The target was 7,8-dihydroneopterin aldolase from Alphaproteobacteria, with this sequence: MKQKIFIENFKTFASIGVYEHEKKDKQEIIINLEIILKKNKNLILDKLNNVSDYGQFRKIILNVIDFTHYNLLETLCDEIVKKIIKIDSVKKVKIKITKPKAFKDCEVSVQFSNN

The starting nanobody, numbered sequentially like the target, was: EVQLVESGGGLVQAGGSLRLSCVASGISVDRGPMAWYRQPPGNERDWVATINRQGTAYADSVKGRFTVSRDNAKNTLYLQMNSLEPEDTATYYCWDRYNDIWGQGTLVTVSS

All structures and binding effects described here were computed, not measured.

## Step 1: P33W, G55D, A57D

The P33W, G55D, A57D variant was predicted to be a worse binder than its parent, the best design so far (here the starting nanobody). It put a bulky indole in CDR1 and two carboxylates in CDR2. Neither parent nor variant could be placed reliably on the target, so no contacts explained the loss.

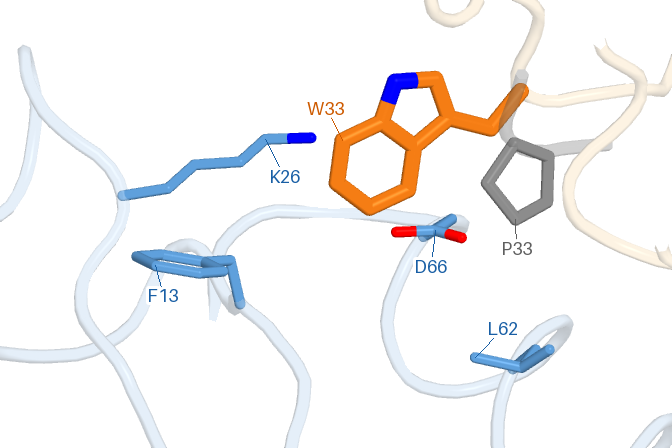
P33W is shown with target F13, K26, L62 and D66, with the old side chain gray, the new one orange and target residues blue. In every panel, a dashed line is a polar contact in that particular model; a bond that most other predictions lack is treated as absent in the text.

## Step 2: N52Y, R53Y

Making N52Y and R53Y in the parent was expected to compromise binding. Adjacent tyrosines gave CDR2 more aromatic surface and removed a positive charge, but the binding mode remained uncertain, and the pair was dropped.

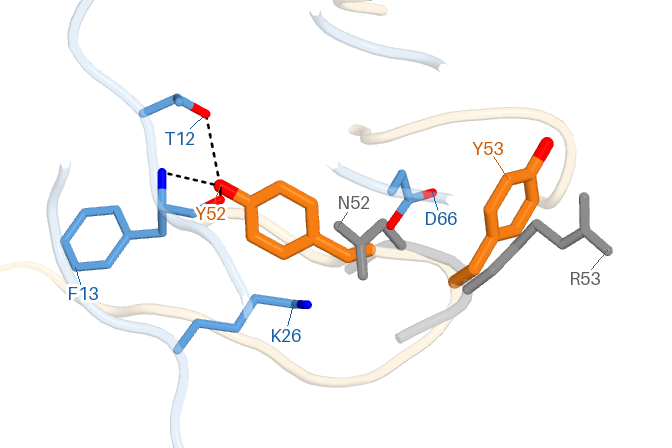
N52Y and R53Y are shown with target T12, F13, K26 and D66.

## Step 3: P33I, R97K, Y98S

When P33I, R97K and Y98S were introduced, predicted binding declined. CDR1 lost a proline's backbone constraint, while CDR3 kept its positive charge and gave up an aromatic ring. Without a dependable model of the complex, I could not assign the loss to any of them.

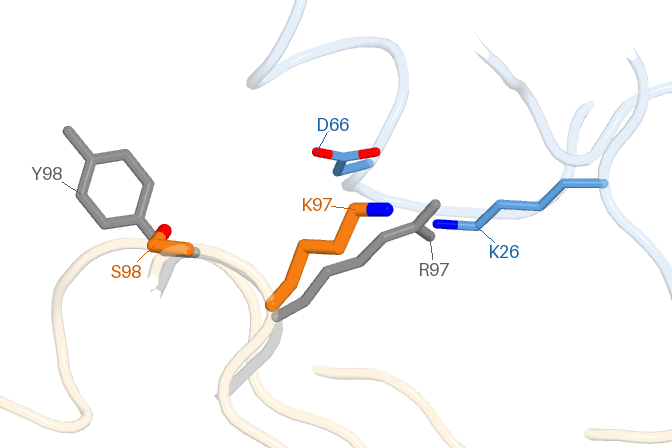
R97K and Y98S are shown with target K26 and D66, the old binder superposed on the new pose.

## Step 4: R97H, Y98M

Next came R97H and Y98M, which diminished predicted binding. CDR3 now had a shorter, mostly neutral imidazole beside a flexible thioether. The nanobody still found no settled position, and the parent stayed.

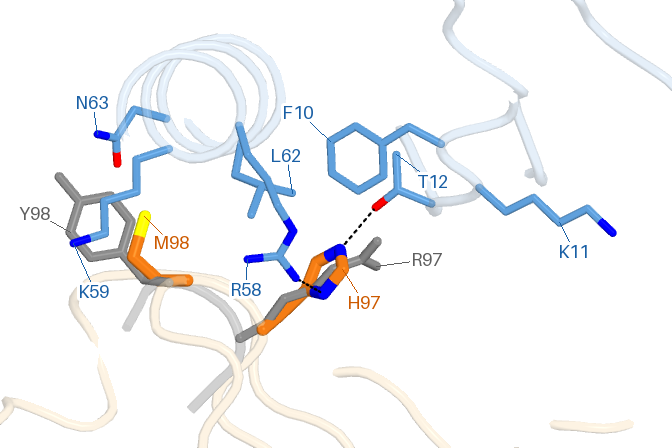
R97H and Y98M are shown with target F10, K11, T12, R58, K59, L62 and N63.

## Step 5: T56F, Y98L

For this binder, T56F with Y98L was predicted to hinder binding. Both substitutions removed a hydroxyl and left a hydrophobic side chain, in CDR2 and CDR3 respectively. The added hydrophobicity produced no well-defined interface, and neither was kept.

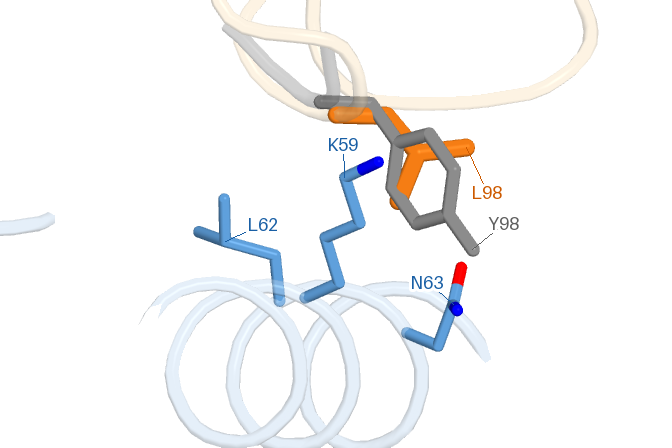
Y98L is shown with target K59, L62 and N63.

## Step 6: Q54R, D100A

The Q54R, D100A variant was modelled as a poorer binder than the parent. Adding an arginine to CDR2 and removing an aspartate from CDR3 made the nanobody more positive, but left its placement unresolved. The variant was set aside.

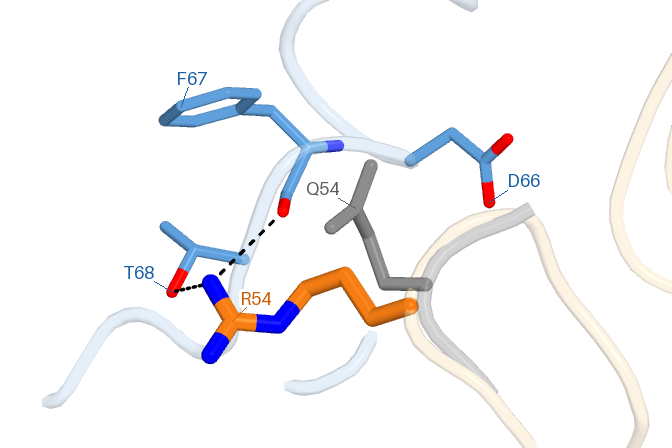
Q54R is shown with target D66, F67 and T68, the old binder superposed on the new pose.

## Step 7: Q54E, Y98L

With Q54E and Y98L, binding was predicted to suffer. Glutamate kept the shape of the CDR2 glutamine while adding negative charge, and leucine again replaced the CDR3 tyrosine. There were no trustworthy contacts to interpret, and the parent stood.

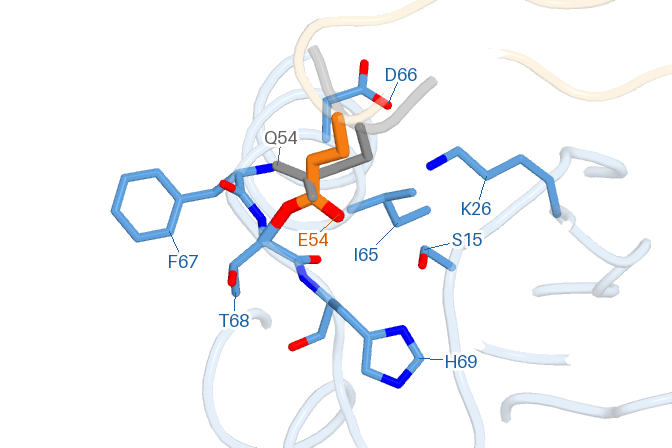
Q54E is shown with target S15, K26, I65, D66, F67, T68 and H69.

## Step 8: N52K, A57M, Y98Q

When N52K, A57M and Y98Q went in, computed binding fell. Two CDR2 side chains grew longer, and CDR3 traded its ring for an amide. The placement was again too uncertain to say why, and all three were discarded.

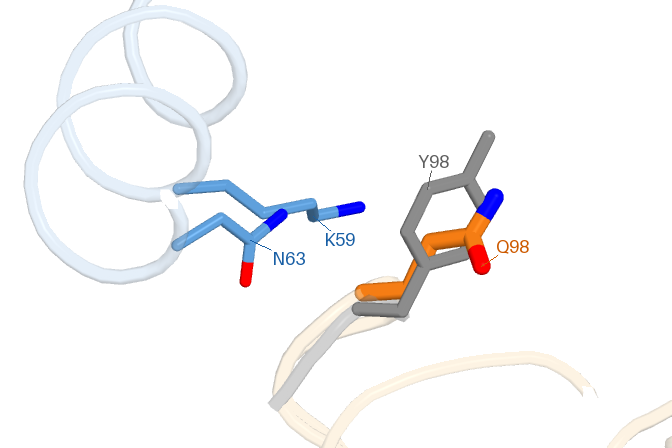
Y98Q is shown with target K59 and N63, the old binder superposed on the new pose.

## Step 9: A57I, R97W

This step examined A57I and R97W, and predicted binding was reduced. Hydrophobic bulk was added to both CDR2 and CDR3 without anchoring the nanobody at a definite site, so the parent was retained.

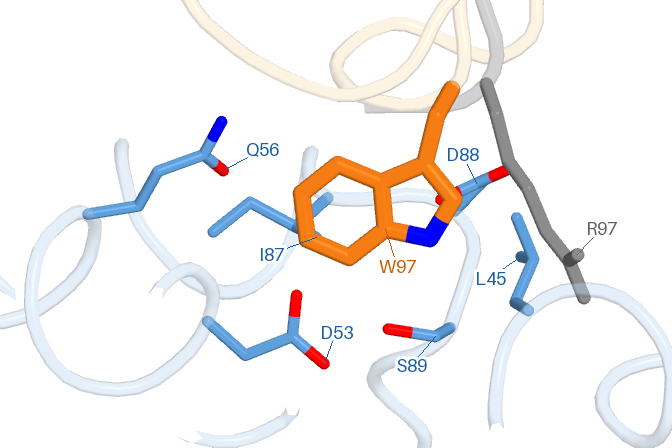
R97W is shown with target L45, D53, Q56, I87, D88 and S89, the old binder superposed on the new pose.

## Step 10: Q54D, G55S, A57V

Together, Q54D, G55S and A57V were expected to hinder binding. CDR2 gained a short acid and a branched side chain, and lost a glycine's backbone freedom. No credible interface emerged, and the starting nanobody remained the parent.

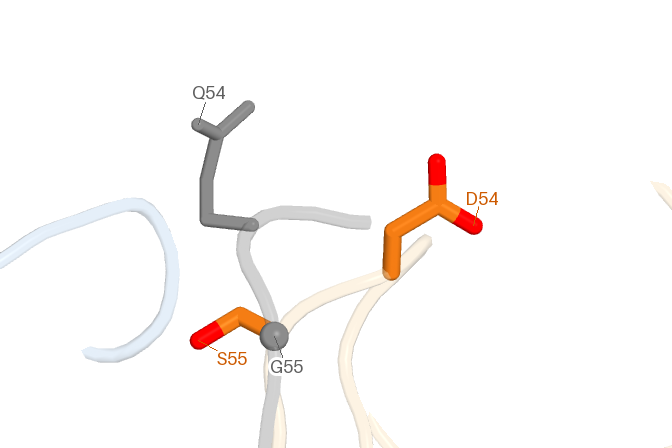
Q54D and G55S are shown with the old binder superposed on the new pose and no target residue near enough to draw.

## Step 11: N52S, R97Q, D100A

The N52S, R97Q, D100A variant was predicted to be a better binder than the parent, and replaced it. For the first time the complex was well defined. In CDR2, S52 hydrogen-bonded to K26 in a target loop. In CDR3, Q97 bridged a target strand and helix: it packed against F10 and L62, hydrogen-bonded to T12 and the K11 backbone, and used its own backbone to bond to R58. Binder A100 only grazed target R58.

A neutral amide that both donates and accepts hydrogen bonds plausibly suited this spot, where arginine would have brought positive charge close to the target's R58. Still, no substitution was isolated, and D100A had also been in the variant predicted to be weaker in step 6.

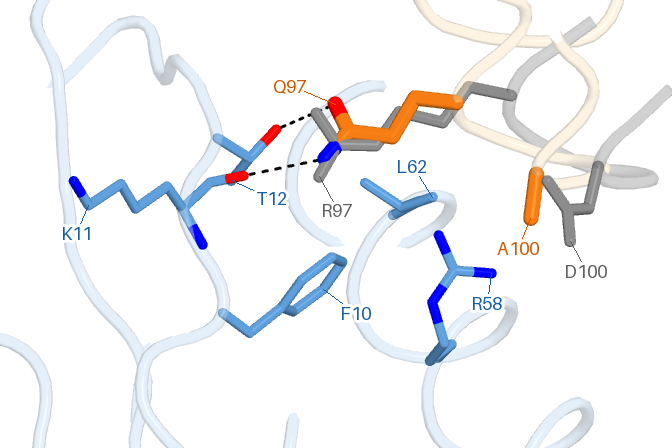
R97Q and D100A are shown with target F10, K11, T12, R58 and L62.

## Step 12: R53K, Q54R

Making R53K and Q54R was expected to leave binding about the same, and the parent was kept. In CDR2, K53 lay against target D66 and bonded to it through its own backbone, as the arginine had. Binder R54, like the glutamine, packed against target S15, D66 and T68 and hydrogen-bonded to the backbone of D66 and F67. Both swaps preserved a long side chain with a polar tip, which likely explained why so little changed.

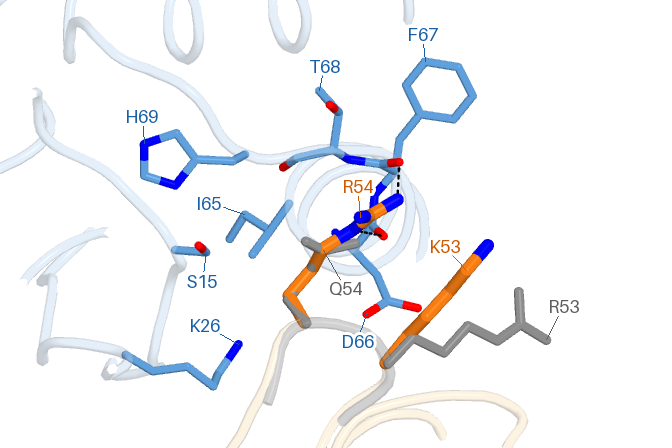
Q54R and R53K are shown with target S15, K26, I65, D66, F67, T68 and H69.

## Step 13: Y98N, A100G

When Y98N and A100G were introduced into CDR3, predicted binding declined sharply, and the variant was rejected. The parent's Y98 had rested on K59 and L62 of the target helix, while A100 made only glancing contact with target R58. Afterwards the nanobody could no longer be placed with confidence. Asparagine probably could not replace the ring's broad packing surface, although glycine may also have loosened the loop.

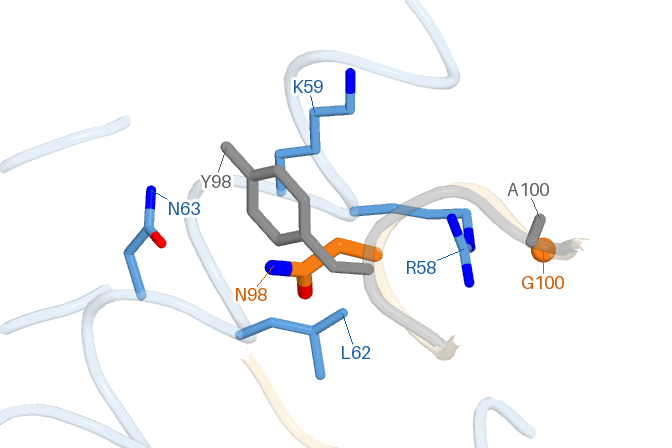
Y98N and A100G are shown with target R58, K59, L62 and N63, the variant superposed on the earlier design's pose.

## Step 14: R31S, Q54R

Here R31S and Q54R were examined. They enhanced predicted binding and were carried forward. In CDR1, R31 had hydrogen-bonded to target N63, whereas serine made no lasting contact. Binder R54 kept the packing against target S15, D66 and T68 and extended it to F67, but lacked the glutamine's bonds to the target backbone.

With hydrogen bonds lost, the contacts did not readily explain the gain. Q54R had been neutral alongside R53K, which hinted at a role for R31S, but neither was tested alone.

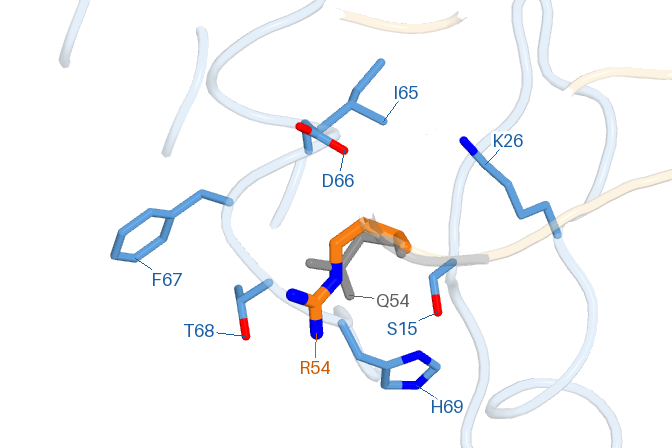
Q54R is shown with target S15, K26, I65, D66, F67, T68 and H69.

## Step 15: S52H, N99D

For this binder, S52H with N99D was predicted to hinder binding, and neither was kept. In CDR2, histidine pressed against target K26 and D66 but lost the serine's hydrogen bond to K26. Nearby, binder R54 gained a bond to the target's F67 backbone and stopped packing on D66. In CDR3, D99 formed a salt bridge with target K59, which asparagine had only brushed.

My reading was that the larger ring disturbed the fit of CDR2, and that the salt bridge, which carries a cost in desolvation, did not compensate. The two effects could not be separated.

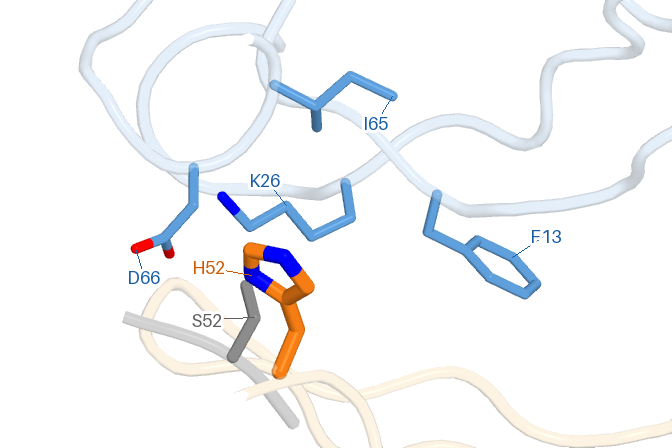
S52H is shown with target F13, K26, I65 and D66.

## Step 16: R54N, Y98E

The R54N, Y98E variant was predicted to be a much worse binder than the parent, and was dropped. Binder R54 had lain across target S15, D66, F67 and T68, and Y98 across target K59 and L62. With both replaced, the defined binding mode disappeared.

Asparagine may have been too short to cover what arginine or glutamine did. Glutamate could in principle pair with the target's K59, but offered little hydrophobic surface for L62. This echoed step 13, though the tyrosine was again not changed alone.

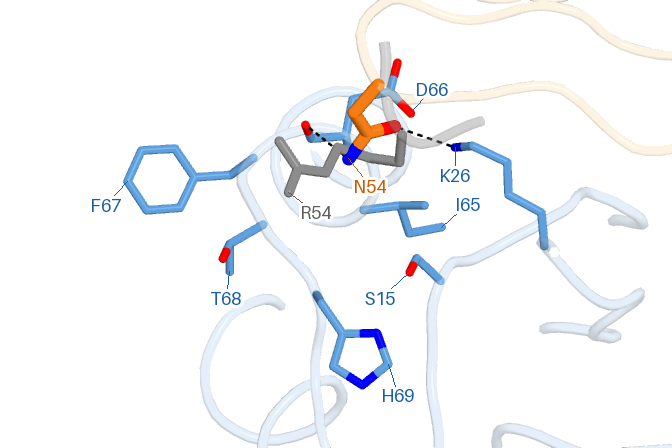
R54N is shown with target S15, K26, I65, D66, F67, T68 and H69.

## Step 17: V29I, T50H

Making V29I and T50H was predicted to improve binding greatly, and both were kept. CDR1 position 29 had no persistent target contact as either valine or isoleucine. In CDR2, H50 retained the threonine's packing against target F13 and added a hydrogen bond to target K26, which the backbone of binder G55 now also engaged. Meanwhile, binder R53 stopped packing against target D66, and Q97 against target F10.

An imidazole can lie against a phenyl ring and accept a hydrogen bond from lysine, so T50H seemed the likelier source of the gain. An indirect contribution from V29I could not be excluded.

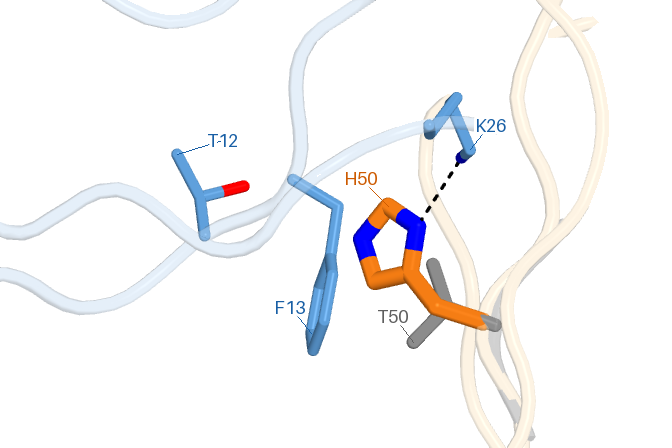
T50H is shown with target T12, F13 and K26.

## The final design

The step 17 variant was the best overall, with a confidently modelled interface and far better predicted binding than the start. It carried V29I, R31S, T50H, N52S, Q54R, R97Q and D100A.

Its sequence was: EVQLVESGGGLVQAGGSLRLSCVASGISIDSGPMAWYRQPPGNERDWVAHISRRGTAYADSVKGRFTVSRDNAKNTLYLQMNSLEPEDTATYYCWDQYNAIWGQGTLVTVSS

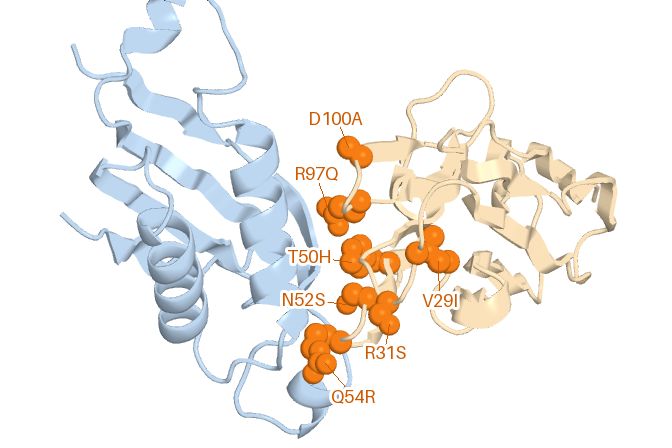
The whole final complex is shown with the target pale blue, the binder pale orange and side chains that differ from the start as orange spheres.

## What the predictions favored

Around the target's F13 and K26, the predictions favored packing combined with neutral hydrogen-bonding groups. Framework W47 and CDR2 H50 and A57 covered the phenylalanine. Binder H50, a small hydroxyl at 52 and the backbone of G55 bonded to K26, and binder T56 paired with it backbone to backbone. Binder position 54 suited a long polar side chain, arginine or glutamine, lying across target S15, D66 and T68.

On the CDR3 side, they favored a neutral amide at 97, bonding to target K11, T12 and R58, and an aromatic ring at 98. The final Y98 packed along target K59, L62 and N63, hydrogen-bonding to N63 and, through its backbone, to R58. Binder P33 and Q97 also covered target L62.

The changes to avoid, each inferred from combined substitutions, were trading binder Y98 for a smaller polar or acidic residue, shortening position 54 to asparagine and putting bulk at 52. A new salt bridge to target K59, tried only alongside S52H, did not secure a predicted gain.